# Designing a minibinder for a DUF3127 protein

A tryptophan, with its broad aromatic ring, sits on a strand of the DUF3127 domain-containing protein from the Bacteroidota/Chlorobiota group. This protein is the target for a helical minibinder of 94 residues.

Target sequence: MNIKGKLVEKFETVQITETFKKREFIIQDNKNPEYPEYIKVELIQDKVDLLDSLNTGDEINVLINIKGRKWEDKEGTIKYFNSIQGWKIETETQSMSQENQPENINQEPEEDLPF

Starting binder sequence: SRIKKLARKGVNIIAEETYLIWRMMEEAGIEIDASGFEMEPEDRKLLREWLKKKGISDEDVDAVVDEVERMAKDDKMLAAMLKLEIEYLKNQQQ

The predicted pose of the binder on its target:
Amino acid sequence: MNIKGKLVEKFETVQITETFKKREFIIQDNKNPEYPEYIKVELIQDKVDLLDSLNTGDEINVLINIKGRKWEDKEGTIKYFNSIQGWKIETETQSMSQENQPENINQEPEEDLPF
Amino acid sequence: SRIKKLARKGVNIIAEETYLIWRMMEEAGIEIDASGFEMEPEDRKLLREWLKKKGISDEDVDAVVDEVERMAKDDKMLAAMLKLEIEYLKNQQQ
Repeated sequence: MNIKGKLVEKFETVQITETFKKREFIIQDNKNPEYPEYIKVELIQDKVDLLDSLNTGDEINVLINIKGRKWEDKEGTIKYFNSIQGWKIETETQSMSQENQPENINQEPEEDLPF
Repeated sequence: SRIKKLARKGVNIIAEETYLIWRMMEEAGIEIDASGFEMEPEDRKLLREWLKKKGISDEDVDAVVDEVERMAKDDKMLAAMLKLEIEYLKNQQQ
């Protein structure tokens, strides 16, 4: 599942506990240009670093999971909570980061792959 | 340090499971008072059973519960999330 759009805001990383952190951002989905959607996406733990290489204005593709929790309060009222959680972000320039994993450099096979 | 590793693992799962609920309560201005944190006997039993379901052995589980409680006394945010996890577990019994 994914959201394509423009990165319009990056929020600061928040340390919630000593071992748990998050970072939020806003993506603008312009599939309907008359009614743009502003979607808050959160990143948890090590995924907060995905924003470090991104700038506002970048066109991005965010791979997401939709999370949900059910809570019954002390009065017996049931509440539902949703979150849009990002786990991967792709850009038009994503290849600068992903392409810098040049495991396909082995396509220079004249150089020995000695063991 | 095996007990501490297991307790940190459990704490991390607790944070992941309760984070959305904690966020809702904070957005609504609802503060969870976790000062002077101490688990009731019924709450300790629920945490003990939850840890066993996560794969903690009968030999280790009581020591892990004690370490989780000790960590929550030193970390107010963890204490709040632990209280939320226990309430979540109680609600699942209904």

All structures and effects on binding here are a prediction model's educated guesses, not measurements. Every change is made in the binder, and each variant is built on and compared with the best design so far. At first that is the starting design, which the calculation cannot place reliably on the target.

## Binder helices 1 and 4

What do L78F and N91T, both in helix 4, do?

Result: Predicted binding stays about the same, so the starting design is kept. Binder Phe78 rests against target Thr17, while binder Thr91 finds no lasting partner.

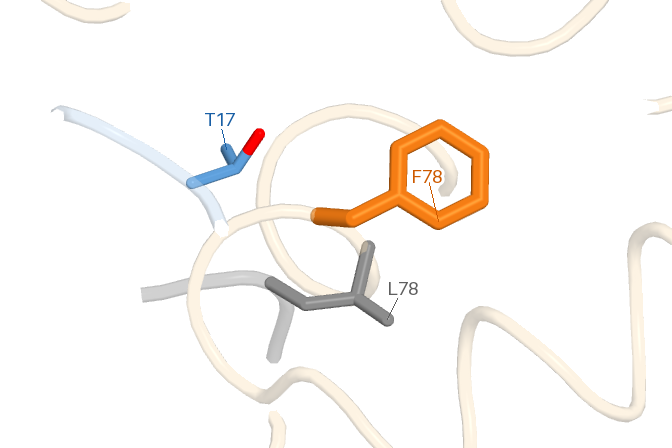
L78F beside target Thr17, with the old side chain gray, the new one orange and the target blue. In every panel, a dashed line is a polar contact in that particular model; the text goes by what most predictions agree on, which may be fewer bonds.

What follows from I21S in helix 1 and Q94M at the chain's end?

Result: The calculation has no real preference, and neither is kept. The binder's placement remains too uncertain to interpret.

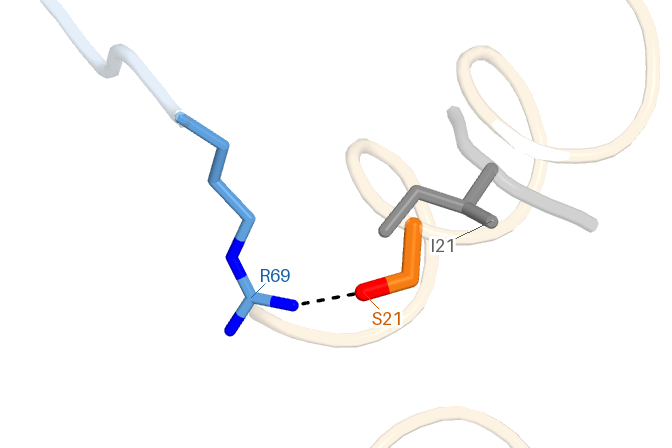
I21S near target Arg69, with the old binder laid onto the new pose.

How do A15K, E16A and L20F in helix 1 fare with E87D in helix 4?

Result: There is no predicted gain or loss. Shifting charge and adding an aromatic ring on helix 1 leaves the binding mode unresolved.

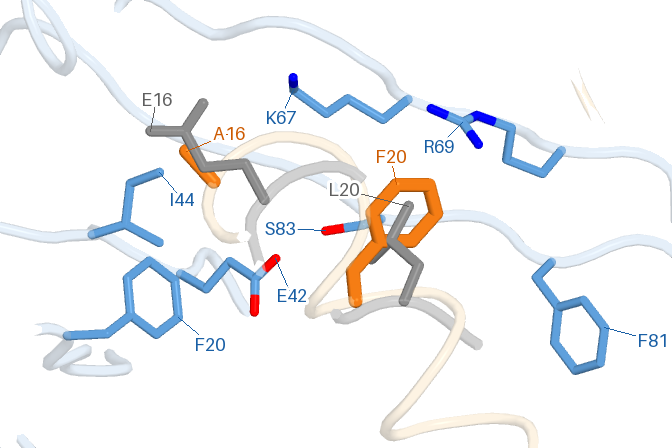
L20F and E16A among target Phe20, Glu42, Ile44, Lys67, Arg69, Phe81 and Ser83.

What about V11A and I21L in helix 1?

Result: They are expected to make little difference. Both positions stay nonpolar, and no dependable arrangement emerges.

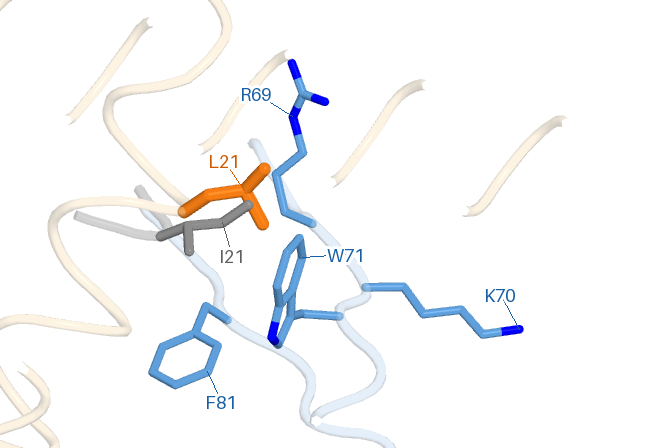
I21L with target Arg69, Lys70, Trp71 and Phe81.

What happens with E17D in helix 1, D75N in a loop and Y88R in helix 4?

Result: This variant is predicted to bind worse and is dropped. It shortens one acid, neutralizes another and trades a ring for a positive charge, but there are no trustworthy contacts to explain the loss.

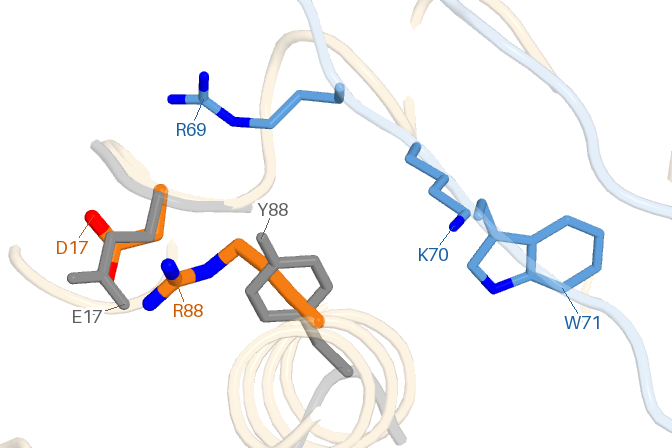
Y88R and E17D near target Arg69, Lys70 and Trp71.

How does the design respond to R8K and I21W in helix 1, plus M81Y in helix 4?

Result: The modelled interface is about as good as before. Binder Trp21 lies against target Arg69 and binder Tyr81 against target Phe20, while binder Lys8 has no regular contact. The new rings reach the target without an overall advantage.

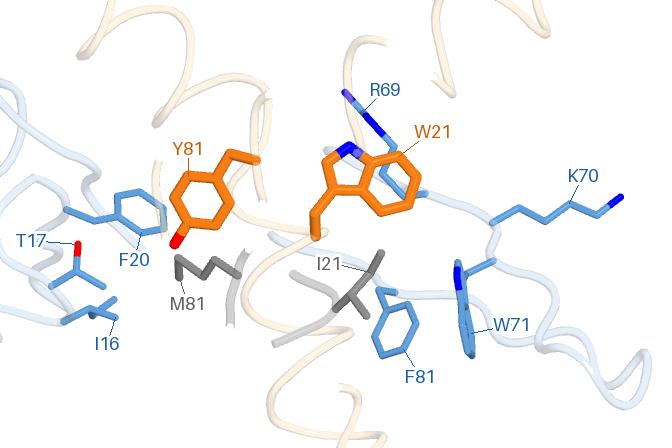
I21W and M81Y with target residues including Phe20, Arg69, Trp71 and Phe81.

What does M24S in helix 1 do alone?

Result: The predicted effect is neutral. Exchanging a long nonpolar side chain for a small polar one leaves the binder's position in doubt.

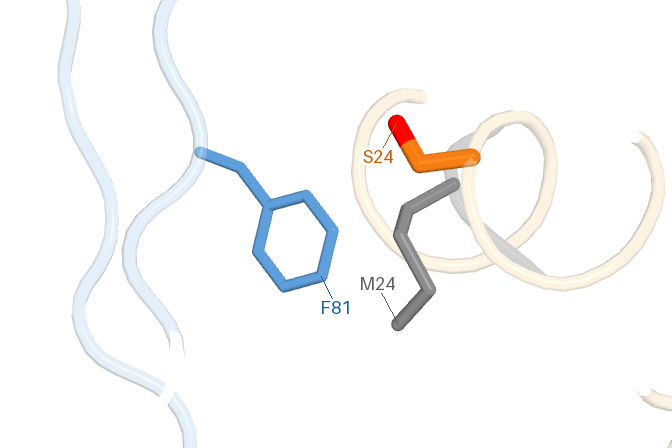
M24S beside target Phe81.

And N12D with M24Y, also in helix 1?

Result: The pair is neither favored nor disfavored, so the starting design remains the best so far. The added acid and ring yield no clear binding mode.

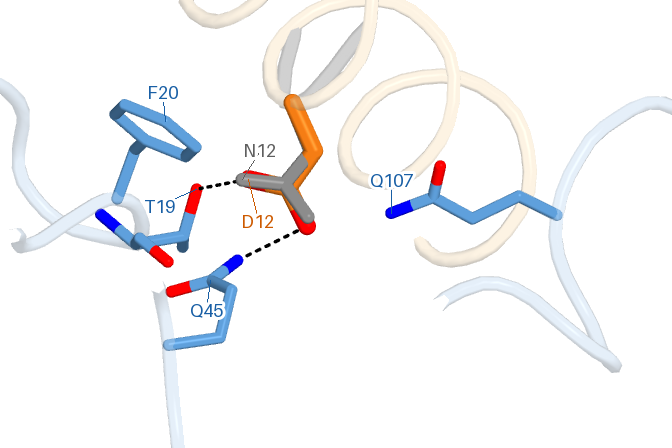
N12D near target Thr19, Phe20 and Gln45, with the old binder superimposed on the new pose.

## The strands around target Arg69, Trp71 and Phe81

What comes of L20M in helix 1 and N91Q in helix 4?

Result: This is a predicted gain, and both changes are carried forward. The binder now has a defined position, with its Met20 lying across target Lys67, Gly68, Arg69, Phe81, Asn82 and Ser83. Binder Gln91 touches target Trp71 and hydrogen-bonds to the backbone of target Glu72.

Unbranched methionine may fit over the target's glycine more easily than leucine does, and glutamine reaches farther than asparagine. Either change, or both, could account for the gain.

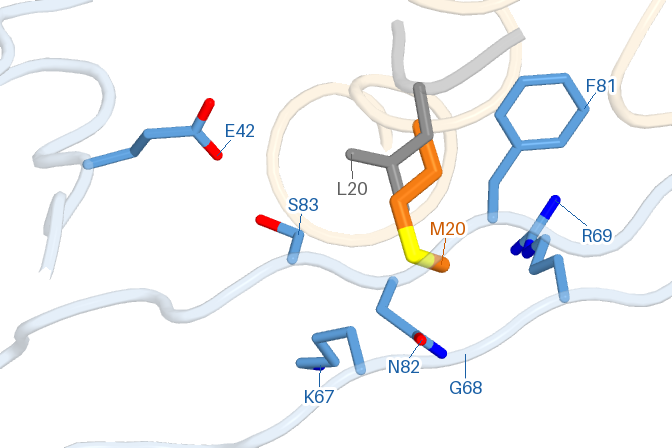
L20M among target Glu42, Lys67, Gly68, Arg69, Phe81, Asn82 and Ser83.

What if both positions become aromatic, through M20F and Q91F?

Result: Predicted binding is roughly unchanged, and binder Met20 and Gln91 stay. Binder Phe20 covers the same patch as methionine, but binder Phe91 only grazes target Glu72.

The binder also shifts. Its Glu17 loses a salt bridge to target Arg69, and its Glu87 and Tyr88 leave target Trp71. Perhaps in compensation, its Glu16 pairs with target Lys47 and its Met77 meets target Phe20.

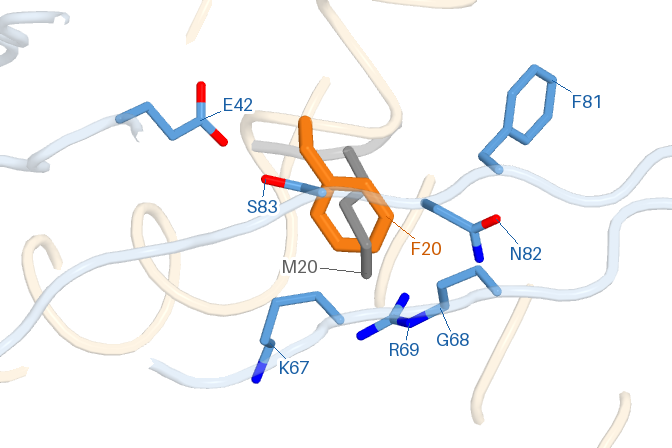
M20F with target residues including Gly68, Arg69, Phe81 and Ser83.

What is the effect of N12S and M24I in helix 1?

Result: The modelled interface deteriorates, and the pair is dropped. Beforehand, binder Asn12 hydrogen-bonds to target Gln45 and binder Met24 leans on target Phe81. With the shorter serine and the branched isoleucine, the whole placement becomes uncertain, and neither change can be singled out.

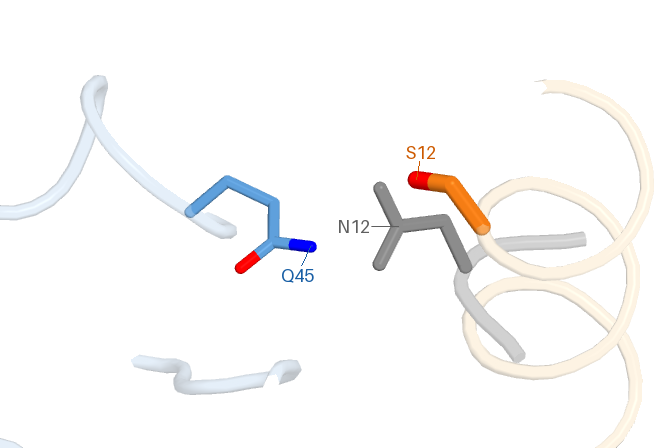
N12S beside target Gln45.

How do T18S, I21T and M24S in helix 1 fare with K76P in helix 4?

Result: The predicted gain is large, and all four are kept. Where binder Ile21 simply rests on target Arg69, threonine hydrogen-bonds to it and also touches target Trp71 and Phe81. Its hydroxyl and methyl groups plausibly suit this mix of charge and rings.

Binder Ser24 retains the contact with target Phe81, binder Ser18 still only brushes target Arg69, and position 76 stays out of steady contact. Elsewhere, binder Tyr19 gains target Phe20 as a partner, while binder Met77 leaves target Thr17. The credit belongs to the set: I21T is never tried alone, and M24S alone is neutral in the starting design.

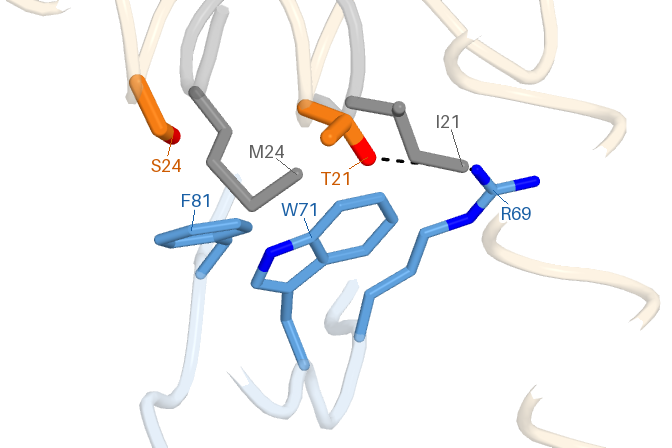
I21T and M24S with target Arg69, Trp71 and Phe81.

What do S24V in helix 1 and M77R and Q91L in helix 4 bring?

Result: They are strongly disfavored by the calculation and are discarded. Binder Val24 still meets target Phe81. Binder Arg77 keeps methionine's contact with target Ile16 and adds hydrogen bonds to the target backbone at Gln15 and Ile16, while binder Met81 reaches target Thr17.

Binder Leu91 lies against target Lys70, Trp71 and Glu72, but lacks glutamine's hydrogen bond. The bond from binder Thr21 to target Arg69 also disappears. These polar losses may outweigh the added contacts.

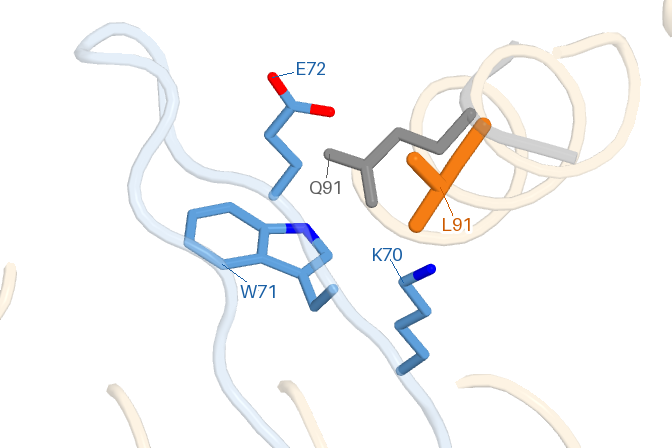
Q91L near target Lys70, Trp71 and Glu72, with the old binder overlaid on the new pose.

What about E16L in helix 1 with Q91I in helix 4?

Result: The pair is expected to hurt greatly and is not kept. In the best design so far, binder Glu16 sits against target Phe20 and Ile44, and binder Gln91 bonds to the backbone of target Glu72. With both made nonpolar, the binder has no reliable placement. Losing the Gln91 bond may not be the whole reason, since the variant containing Q91F tolerates that.

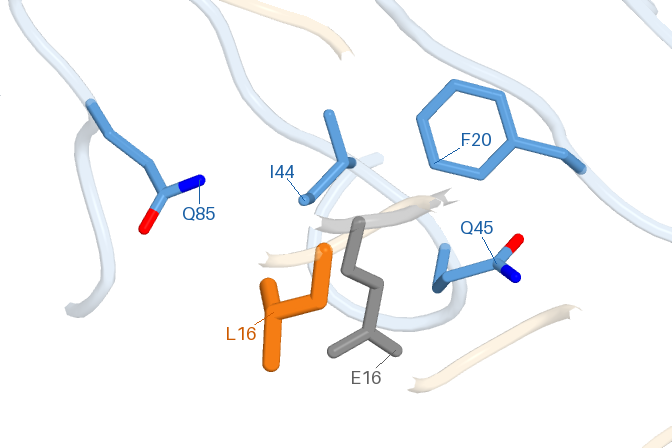
E16L among target Phe20, Ile44, Gln45 and Gln85.

What happens when helix 4 takes L78S, L84I, Y88V and Q91H?

Result: A large predicted loss follows, and the set is dropped. Beforehand, binder Leu84 and Tyr88 both touch target Trp71, with the tyrosine also against target Arg69. Binder Gln91 bonds to target Glu72, and binder Leu78 skims target Thr17. Afterwards, no arrangement is convincing. Isoleucine and valine branch close to the backbone and may cover the tryptophan poorly, though no change is isolated.

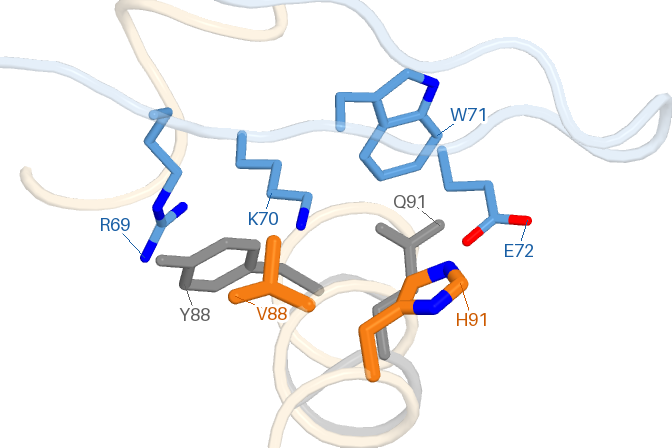
Y88V and Q91H with target Arg69, Lys70, Trp71 and Glu72.

## The stretch from target Ile16 to Lys22

What follows from L6G and V11T in helix 1 with M77T in helix 4?

Result: The design is predicted to bind better, and all three are carried forward. Binder Thr77 touches target Thr17 as well as Ile16, methionine's partner. Position 6 remains without a steady contact, and binder Thr11, like valine, only grazes target Thr19. A compact residue at 77 may fit this strand better, but the contacts offer little further explanation.

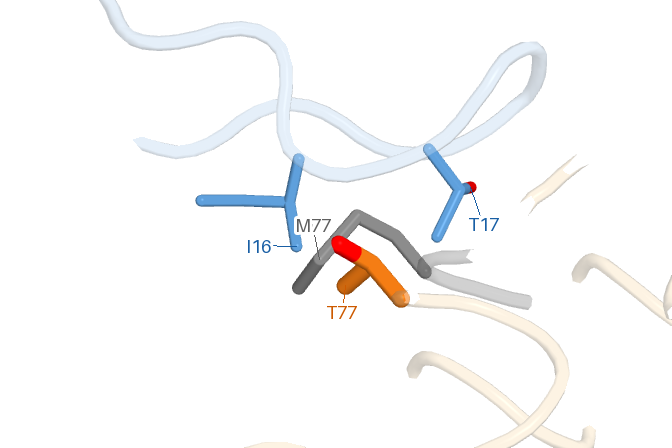
M77T beside target Ile16 and Thr17.

What does N12A in helix 1 do alone?

Result: The modelled interface improves greatly, and the change is kept. Binder Asn12 has only glancing contact with target Thr19 and Gln45 at this stage, whereas the alanine's backbone hydrogen-bonds to that threonine. Target Thr19 also gains packing from binder Arg8 and a hydrogen bond from binder Thr11. Binder Glu16 now bonds to target Gln45, although binder Thr77 leaves target Ile16.

Alanine is small and favors helices, which may let helix 1 settle against the target loop. Smallness alone may not suffice, since serine here, paired with M24I in an earlier design, gives a predicted loss.

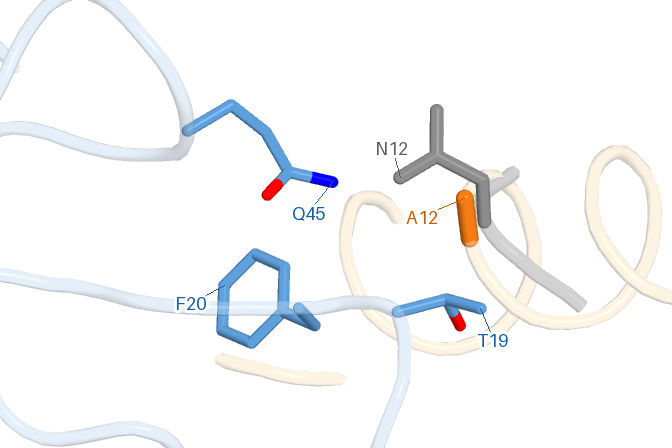
N12A with target Thr19, Phe20 and Gln45.

How does Y19N in helix 1 fare?

Result: Predicted binding is about level, so binder Tyr19 stays. The tyrosine lies against target Phe20, Lys22 and Glu42, whereas asparagine touches the first and hydrogen-bonds to the others. Binder Thr77 also regains target Ile16, and binder Met81 meets target Phe20. These additions may offset the loss of the ring.

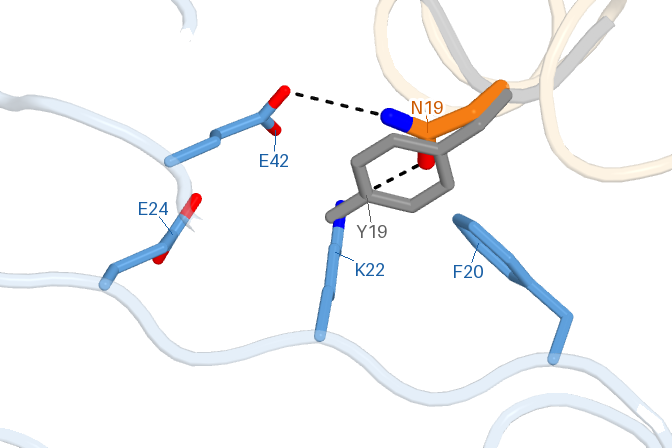
Y19N among target Phe20, Lys22, Glu24 and Glu42.

## The whole interface

The best design overall is the one completed by N12A, which also carries L6G, V11T, T18S, L20M, I21T, M24S, K76P, M77T and N91Q. It is predicted to bind far better than the start, with a confidently modelled interface.

Final binder sequence: SRIKKGARKGTAIIAEESYMTWRSMEEAGIEIDASGFEMEPEDRKLLREWLKKKGISDEDVDAVVDEVERMAKDDPTLAAMLKLEIEYLKQQQQ

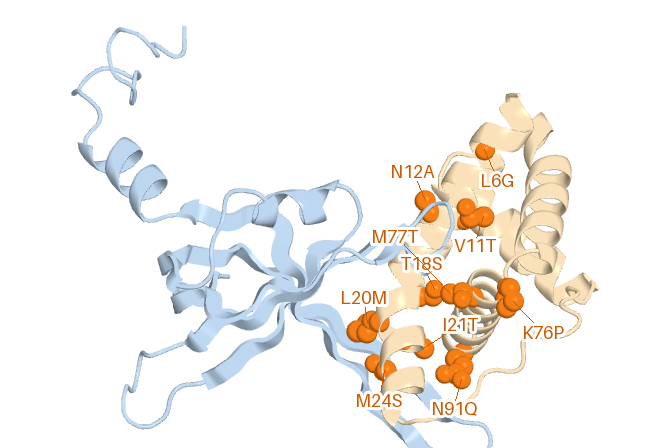
The final complex, with the target pale blue, the binder pale orange and side chains that differ from the start as orange spheres.

The predictions favor a binder whose helix 1 carries most of the interface. That means alanine at position 12 beside target Thr19, and methionine at 20 across the strands around target Gly68 and Phe81, where phenylalanine also appears tolerated. Threonine at 21, bonding to target Arg69, and serine at 24 are favored as part of a group. Position 19 accepts either tyrosine's ring or asparagine's hydrogen bonds.

On helix 4, the favored design sets Leu84, Glu87 and Tyr88 against target Trp71, a compact Thr77 on target Thr17, and Gln91 within hydrogen-bonding reach of the target Glu72 backbone. Modelled salt bridges link binder Arg8 to target Glu18, binder Arg23 to target Glu42, and binder Glu17 and Glu85 to target Arg69, though none is tested alone.

The calculation disfavors combinations that put leucine at binder position 16, leucine or isoleucine at 91, or valine or isoleucine at 24, as well as those that remove the ring at 88. These warnings all come from grouped changes. Overall, the predictions favor close packing around the target's aromatic rings, with polar partners for its nearby backbone and charged side chains.